Nanobody replacements against a Nif11 domain-containing protein

A phenylalanine near the C-terminal end of the target is the most distinctive residue of this site, with side chains from all three CDR loops of the starting nanobody gathered around it. The target is a Nif11 domain-containing protein from Bacillota, possibly one domain of the full protein. All structures and binding effects here are computed rather than measured, and they may be mistaken.

Target sequence: MDIKKSIEELVDKIKNDKELRDNFTKDPVATVEKLLGVDLPEEQINQIVDAIKAKISLDKISSFFQK

Starting nanobody: QVQLVESGGGLVQAGGSLRLSCAASGRNASGYNMGWFRQAPGKEREIVGAIRSSDGATYYADSVRGRVTISRDYAQNTVYLQMNSLKPEDTAVYYCAAFRYRRDPDTGRLVTDLYWGQGTQVTVSS

Co-folded model of the target and the binder:
Amino acid sequence: MDIKKSIEELVDKIKNDKELRDNFTKDPVATVEKLLGVDLPEEQINQIVDAIKAKISLDKISSFFQK
Amino acid sequence: QVQLVESGGGLVQAGGSLRLSCAASGRNASGYNMGWFRQAPGKEREIVGAIRSSDGATYYADSVRGRVTISRDYAQNTVYLQMNSLKPEDTAVYYCAAFRYRRDPDTGRLVTDLYWGQGTQVTVSS
């Protein structure tokens, strides 16, 4: 599994699906585990969650950086 | 493809100042926006601020606005975070980040390319 590619796919899905966005807000670990469909150590899941949150937060301020 | 190494963390008294450095290397590193995130124990990693690659304009999160300054030395490919008036709640691991936005040619969607450093600990004692 390519974790980098998986993170991009998860960010895209979460940004564009209200139900996934709501689930990710409520329980980000469970949402990521369900979407990946594999058992990973909690530390790795938390790292993936942190990466997704960071990319989403950067996307929210993207207009400032695209000038 | 972009490598980032932070330095300058440490222990500092409340009210004090500290300057963090982030050396960037790799192809086209100067073309990336550069910034800082932080993560306190048990909390989410949050943006502190960043500097726009195109013209050097800076963005700061509300929680640190007025207390931090980001600057960039293009000759050394280094970005700095000057922190003043430090508070115990500023205690965190600080991560340097390099990021840029592009359109995915297959989907047309905005993609954020993001690279991290290893982090440097800042501890503010009361």
């Amino acid at each position: 599994m390519d974790i980098k590619k998986s993170i991009e796919e998860l960010v895209d899905k979460i940004k564009n699906d209200k139900e996934l966005r709501d689930n990710f807000t409520k329980d980000p670990v469970a949402t990521v585990e369900k979407l990946l469909g594999v058992d990973l150590p909690e530390e790795q899941i938390n790292q993936i969650v942190d990466a997704i949150k960071a990319k989403i937060s950067l996307d929210k301020i993207s207009s400032f950086f695209q000038k | 493809q972009v490598q980032l190494v932070e330095s300058g963390g440490g222990l500092v008294q409340a009210g004090g100042s500290l300057r963090l450095s982030c050396a960037a290397s790799g192809r086209n590193a100067s073309g990336y926006n550069m910034g800082w995130f932080r993560q306190a124990p048990g909390k989410e990693r949050e943006i502190v601020g960043a500097i726009r690659s195109s013209d050097g304009a800076t963005y700061y999160a509300d929680s640190v606005r007025g207390r931090v300054t980001i600057s960039r030395d293009y000759a050394q490919n280094t970005v700095y975070l000057q922190m003043n008036s430090l508070k115990p709640e500023d205690t965190a691991v600080y991560y340097c980040a390099a990021f840029r936005y592009r359109r995915d040619p297959d989907t047309g969607r905005l993609v954020t390319d993001l690279y991290w450093g290893q982090g440097t600990q800042v501890t503010v004692s009361s």

Numbering runs sequentially along each chain and follows no antibody scheme. The site is mostly helical. Target A54, L58, I61, F64 and F65 form a hydrophobic strip, covered by binder residues including F37, R52, Y59, F99, Y101 and L114. Binder R109 and V111 in CDR3 reach an acidic patch formed by target E8 and D12. Each round modifies the best design so far, called the template, which at first is the starting nanobody.

Round 1 makes the CDR2 replacements A50P and Y59P, and the variant underperforms in silico. Binder P50 keeps the alanine's contact with target F65 and adds I61. Binder Y59, however, lies against target I61, F64 and F65, while P59 reaches only F64. The hydrogen bond from binder S54 to the target K67 backbone also disappears. Losing the ring may be the cost, or the prolines may strain the backbone. The template is unchanged.

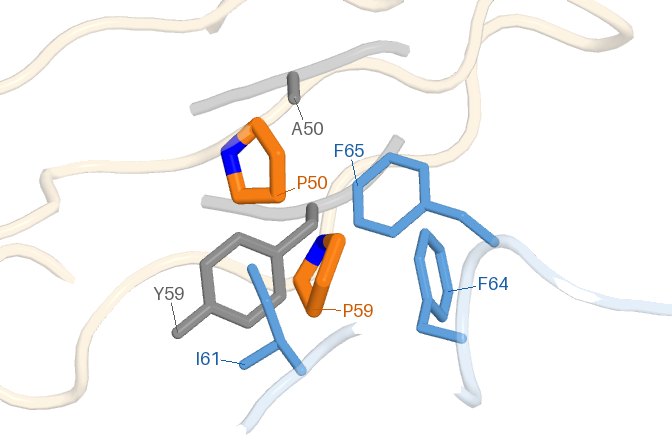
Binder A50P and Y59P beside target I61, F64 and F65, with old side chains gray, new ones orange and target residues blue. Only one of the repeated predictions is pictured each time, with dashes for its possible hydrogen bonds; the description keeps to bonds found in a majority of the models.

Round 2 combines I51V, Y59A and V111D and is predicted to be strongly deleterious. No reliable pose emerges, so only the old contacts can guide an explanation. Binder I51 hardly reaches the target. Y59A strips a ring from the hydrophobic strip, and V111D puts a negative charge where valine rests on target E8. Either could be responsible, and none of the replacements is kept.

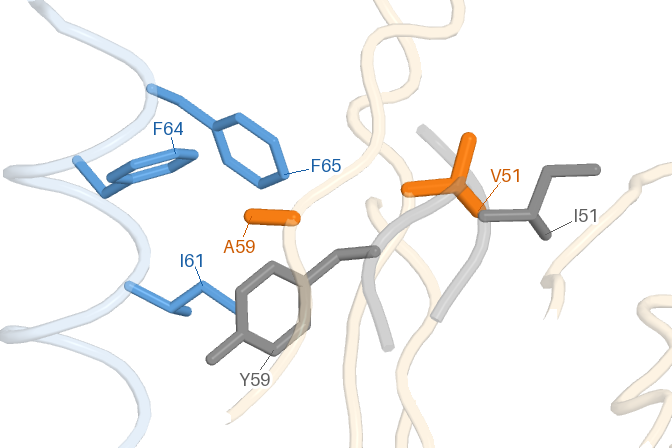
Binder Y59A and I51V with target I61, F64 and F65.

With F99I, R109L and L110E, round 3 underperforms the template in silico. Binder I99 still touches target L58 and F65, and position 110 stays marginal. Binder L109 sits against target E9 and D12 but cannot form the arginine's salt bridge to D12. Elsewhere, binder Y101 and T112 lose their packing against target L58, and binder Y59 loses target F65. A nonpolar group on an acidic surface and a looser fit along the strip are both plausible costs. The variant is dropped.

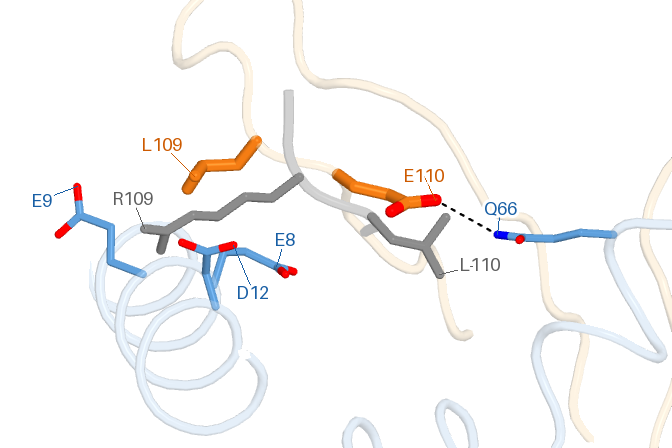
Binder R109L and L110E near target E8, E9, D12 and Q66, with the old binder laid onto the new pose.

Round 4 pairs R52Y with L114I, and the result underperforms by a wide margin in silico. In the template, binder R52 lies across target F64 and F65 and hydrogen-bonds to the F64 backbone, while binder L114 meets target K55 and L58. The variant cannot be placed with confidence. A rigid tyrosine may fail to reproduce the arginine's fit, but the two replacements are not separated here. Neither is carried forward.

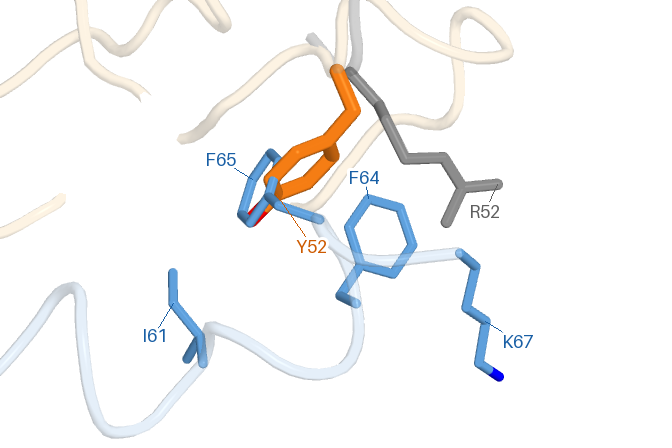
Binder R52Y near target I61, F64, F65 and K67, with the variant laid onto the earlier design's pose.

Round 5 tries R52K, Y101F and R109K, a set predicted to be deleterious. Binder K52 keeps the hydrogen bond to the target F64 backbone but no longer packs against that residue. Binder F101 retains the tyrosine's contacts with target L58, S62, F65 and Q66, yet has no hydroxyl to bond to the L58 backbone. Binder K109 touches target D12 without the salt bridge. Each conservative swap sheds an interaction, and the losses probably add up. The template stands.

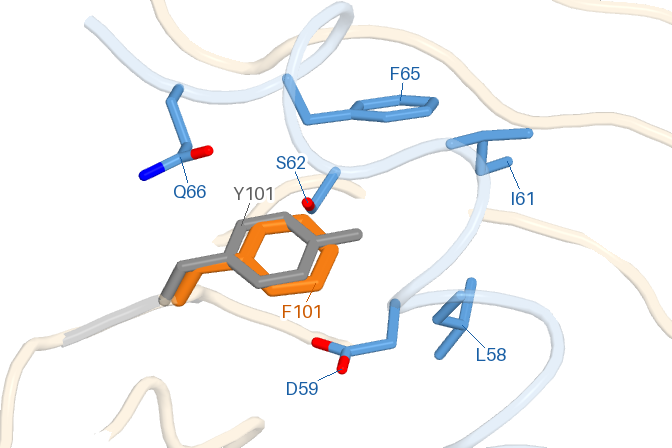
Binder Y101F among target L58, D59, I61, S62, F65 and Q66.

In round 6, the variant carrying N33M, L110W and T112R underperforms in silico. Its pose is uncertain. In the template, binder N33 touches target F65 and binder L110 only grazes the surface. Binder T112 fits closely, resting on target L58 and hydrogen-bonding to D59 and, through its own backbone, to K55. All three new side chains are larger, so crowding is a possible cause. They are discarded.

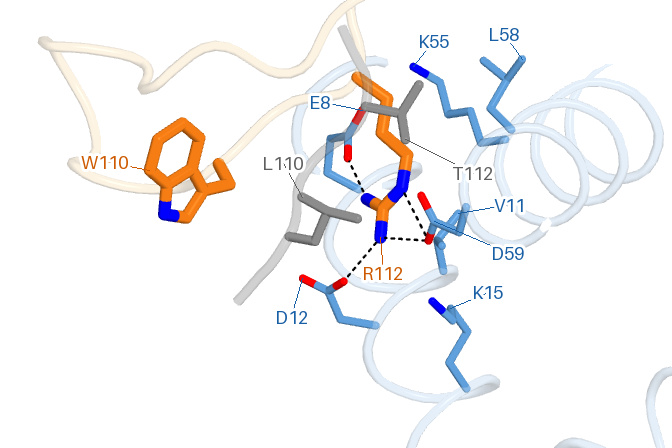
Binder T112R and L110W with target residues including D12, K15, K55, L58 and D59.

Round 7 introduces R52H, T58V and T112S, which together are predicted to be neutral. Binder H52 leaves target F64, stays against F65 and hydrogen-bonds to the F65 backbone instead. Binder position 58 remains at the fringe. Binder S112 keeps the backbone bond to target K55 but gives up L58 and D59. The contacts do not explain why these losses are tolerated. With no gain, the template stays.

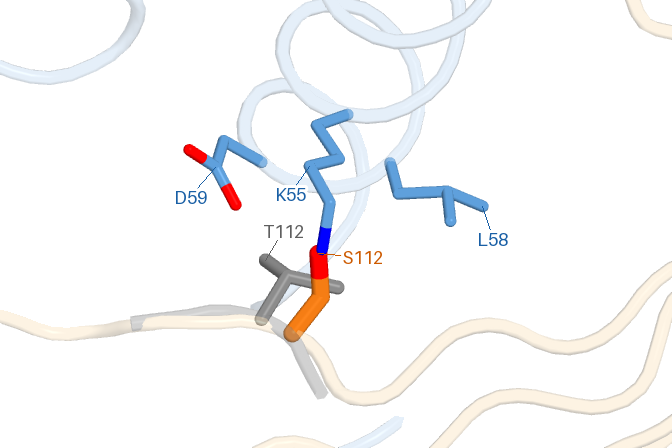
Binder T112S beside target K55, L58 and D59.

Y59R, Y101M, V111E and Y115F make up round 8, and the predicted effect is severely deleterious. There is no trustworthy pose to inspect. The set removes two rings that cover the hydrophobic strip and, like round 2, places an acid next to target E8. Binder Y115 only skims target K4, so its replacement seems less likely to matter. All four are set aside.

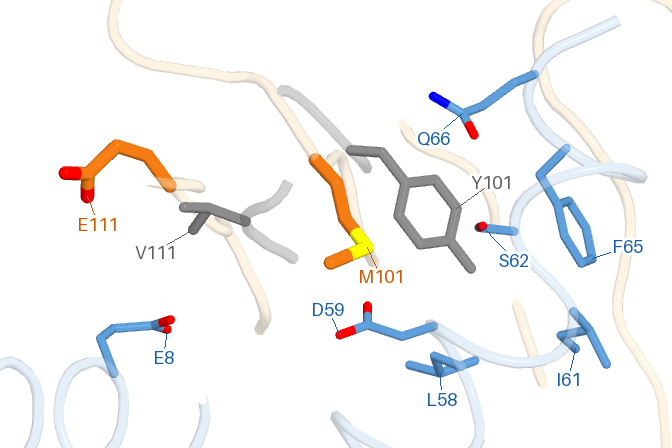
Binder Y101M and V111E near target E8, L58, S62 and F65, with the variant laid onto the earlier design's pose.

Round 9 brings together T58V, Y59F, R109N and V111H, and this design outperforms the template in silico. Binder F59 covers target I61, F64 and F65 as the tyrosine does, and binder V58 remains peripheral. At the acidic patch, binder N109 trades the salt bridge to target D12 for a hydrogen bond. Binder H111 keeps the valine's contact with target E8 and also bonds to D12. A carboxylate can accept hydrogen bonds from several donors, which may explain the gain even though binder Y101 loses target Q66. No single replacement can be credited, and all four enter the template.

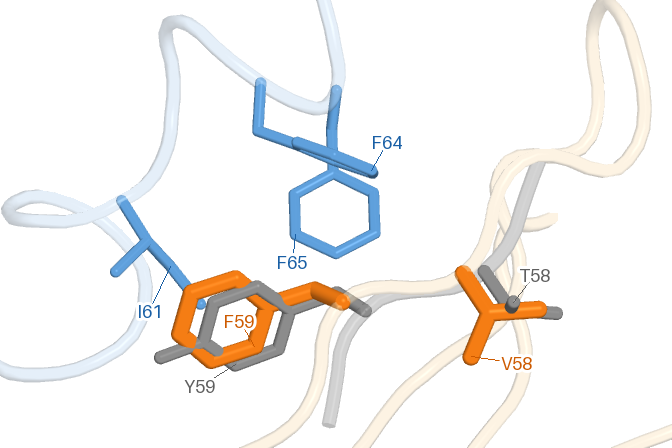
Binder Y59F and T58V with target I61, F64 and F65.

Round 10 tests T112V and L114I, and the pair is predicted to be beneficial. Binder V112 loses the threonine's hydrogen bond to target D59, keeps the backbone bond to K55 and gains packing against K55 and L58. Binder L114 touches only target L58 in the current template, whereas I114 spans A54, K55 and L58. This end of the strip appears to suit compact, branched hydrophobic side chains. Both replacements are kept. Since L114I also appears in round 4, suspicion there shifts toward R52Y.

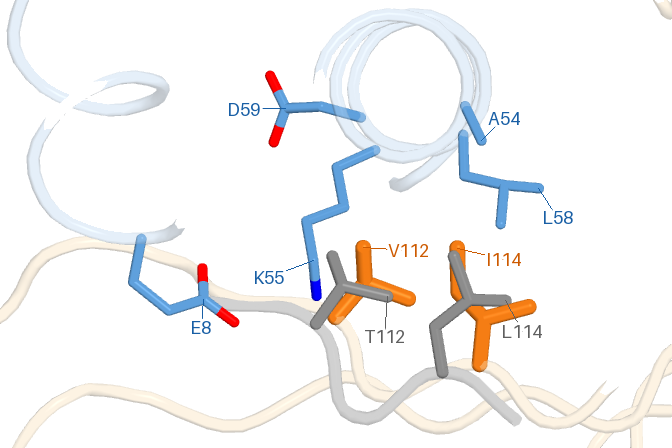
Binder T112V and L114I with target E8, A54, K55, L58 and D59.

With A57V and V58I, round 11 performs on a par with the template in silico. Binder V57 rests against target F64, which the alanine now scarcely reaches, and binder I47 gains target I61. Binder I58 is as marginal as the valine. Extra contact at this rim seems to add little, and the pair is not adopted.

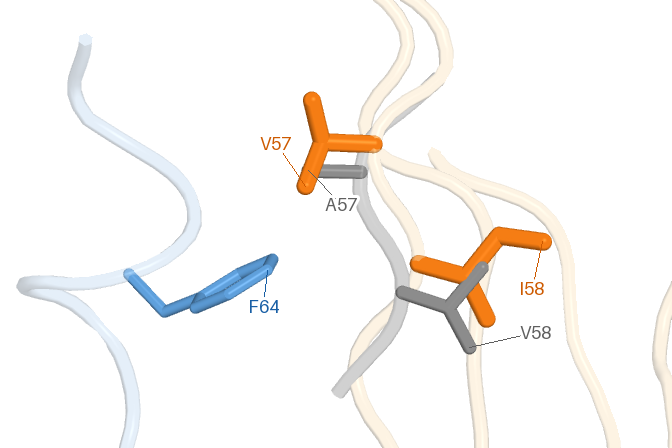
Binder A57V and V58I beside target F64.

Round 12 applies R52I and F59S and underperforms heavily in silico. The complex cannot be modelled confidently. Isoleucine has no side-chain donor to replace the bond from binder R52 to the target F64 backbone, and serine is too small to cover target I61, F64 and F65 as binder F59 does. CDR2 probably loses much of its fit around the two phenylalanines. The template is retained.

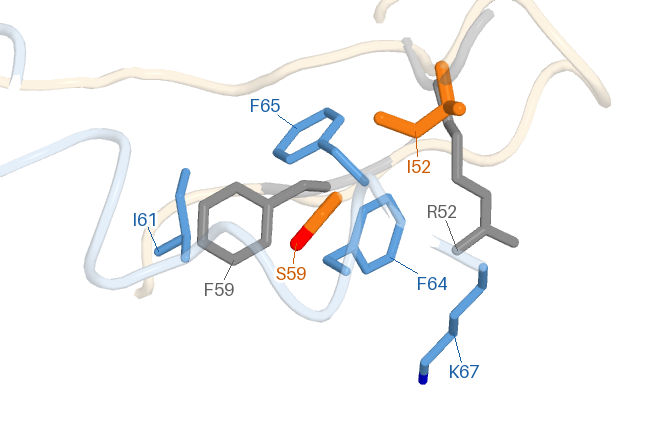
Binder R52I and F59S near target I61, F64, F65 and K67, with the variant laid onto the earlier design's pose.

Round 13 restores two starting residues through V58T and H111V, which is predicted to be deleterious. Binder position 58 hardly touches the target either way. Binder V111 still meets target E8 but lacks the histidine's hydrogen bond to D12. Packing is also lost between binder N109 and target D12, and between binder F59 and target F65. Binder D106 gains a salt bridge to target K5, while binder D104 approaches the like-charged target E8. Losing the histidine is the likelier cause, and the template keeps V58 and H111.

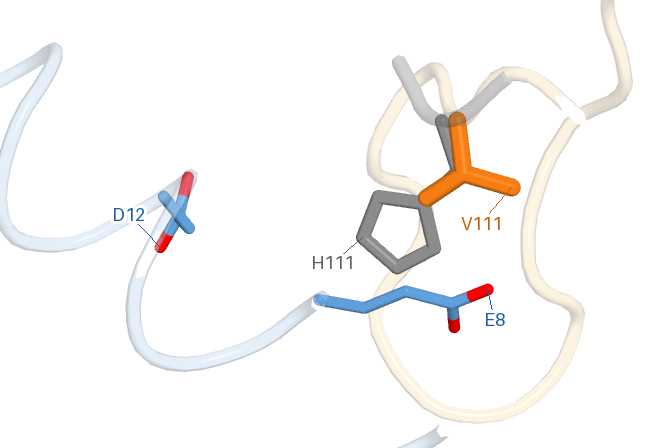
Binder H111V with target E8 and D12.

Round 14 couples V112Y with D113W, and the prediction is strongly deleterious. No dependable pose is found. Binder V112 sits close against target K55 and L58, where a tyrosine may not fit. D113W removes a negative charge near target E8, but any relief seems to be outweighed, perhaps by the bulk of two adjacent aromatic groups. Neither is kept.

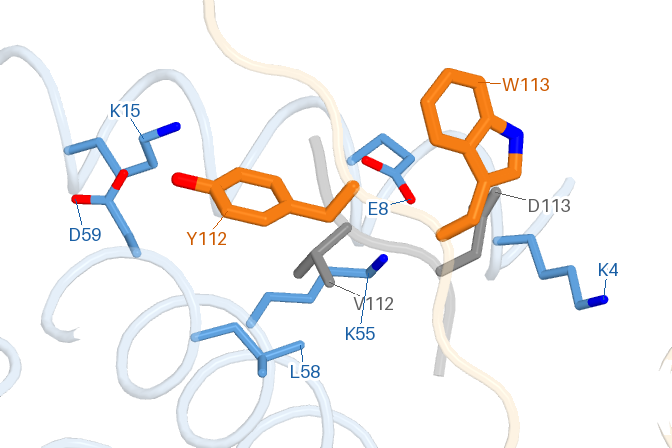
Binder V112Y and D113W with target K4, E8, K15, K55, L58 and D59.

In round 15, N33F, F59M, N109Q and V112E give a design that greatly underperforms in silico. Its placement on the target is unresolved. The set adds bulk beside target F65, takes a ring off the strip and lengthens a donor to target D12. It also puts a carboxylate where binder V112 meets target L58, near the acidic D59. Any of these could contribute, and the template is unchanged.

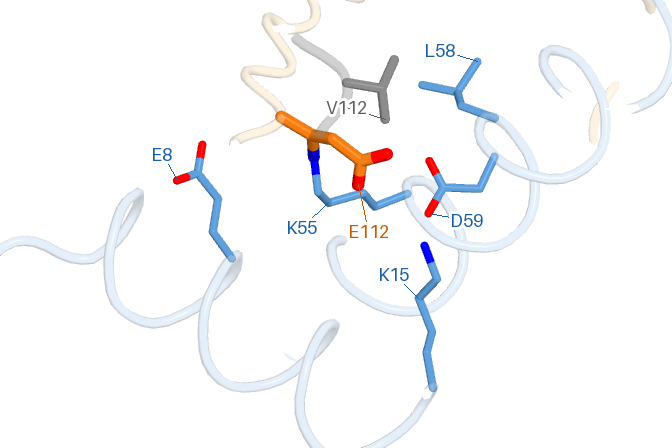
Binder V112E with target E8, K15, K55, L58 and D59.

Round 16 makes A57L and H111V, a combination predicted to be deleterious. Binder L57 gains packing against target F64, and binder W116 against target A54, but binder V111 again keeps only target E8 and loses the bond to D12. Rounds 13 and 16 share H111V with different partners, which strengthens the inference that the histidine matters without isolating it. The variant is dropped.

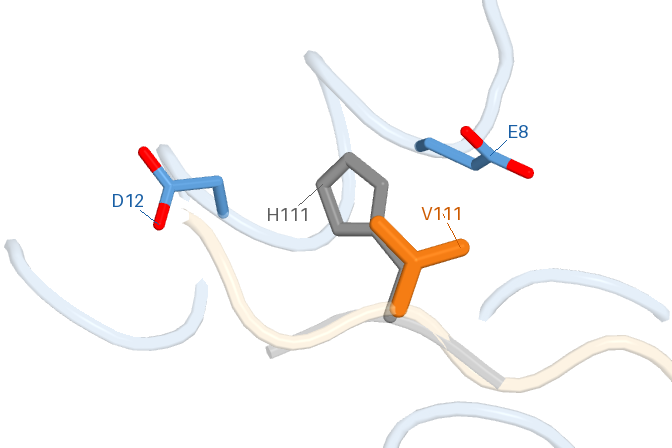
Binder H111V beside target E8 and D12.

Round 17 combines S54Y, Y101W and D104S, and the variant outperforms the template in silico. Binder Y54 lies against target K67 in place of the serine's hydrogen bond to that residue's backbone. Binder W101 keeps target L58, S62 and F65, adds Q66, and hydrogen-bonds to D59 instead of the L58 backbone. Binder position 104 has no stable contact before or after, and binder F59 loses target F65. The indole, a broad surface with its own donor, is a plausible source of the gain, although its share is unknown. All three replacements are kept.

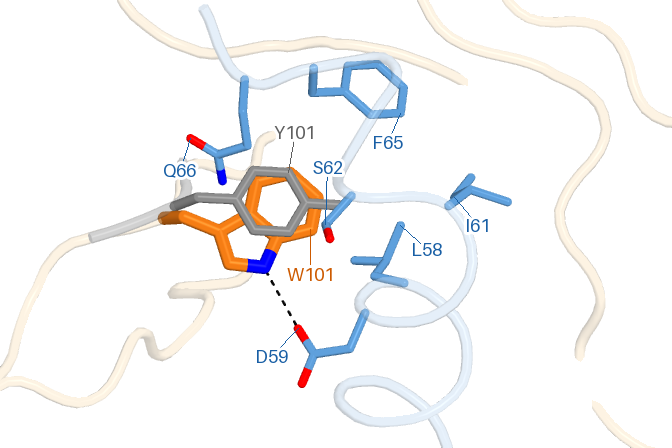
Binder Y101W among target L58, D59, I61, S62, F65 and Q66.

The round 17 design is the best overall. It carries S54Y, T58V, Y59F, Y101W, D104S, R109N, V111H, T112V and L114I, far outperforms the starting nanobody in silico, and has a confidently predicted interface.

Final nanobody: QVQLVESGGGLVQAGGSLRLSCAASGRNASGYNMGWFRQAPGKEREIVGAIRSYDGAVFYADSVRGRVTISRDYAQNTVYLQMNSLKPEDTAVYYCAAFRWRRSPDTGNLHVDIYWGQGTQVTVSS

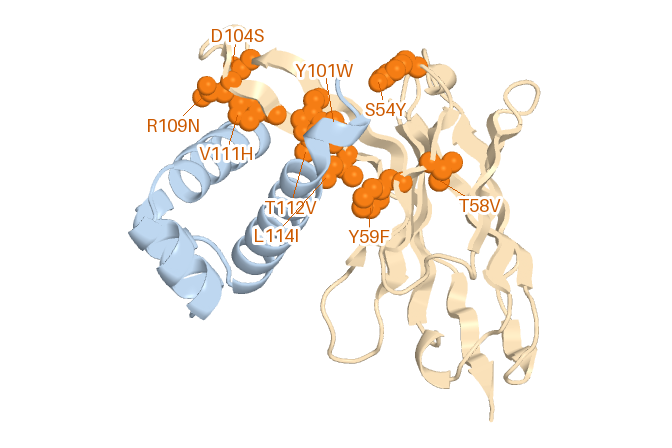
The whole final complex, with the target pale blue, the binder pale orange and side chains that differ from the start shown as orange spheres.

Against this target, the predictions favor a binder that covers the hydrophobic strip and offers hydrogen-bond donors to the nearby acids. On the strip, they favor an aromatic ring at binder 59 for target I61 and F64, and a large aromatic with a donor at binder 101 for target L58, D59 and F65. Valine at binder 112 and isoleucine at 114 suit the surface around target A54, K55 and L58. Binder 52 appears to need a side chain that both packs and bonds to the target backbone, with arginine retained and histidine tolerated in one combination. At the acidic patch, binder N109 and H111 supply the donors for target D12. Binder F99 also covers the strip, while framework F37 on target L58 and the salt bridge from binder E44 to target K53 persist untested.

The predictions disfavor designs with a nonaromatic residue at binder 59, an acid at 111, a bulky or charged residue at 112, or prolines at 50 and 59, and they show no benefit from larger hydrophobic groups at 57 and 58. Every round changes several residues at once, so each of these preferences is an inference from combinations.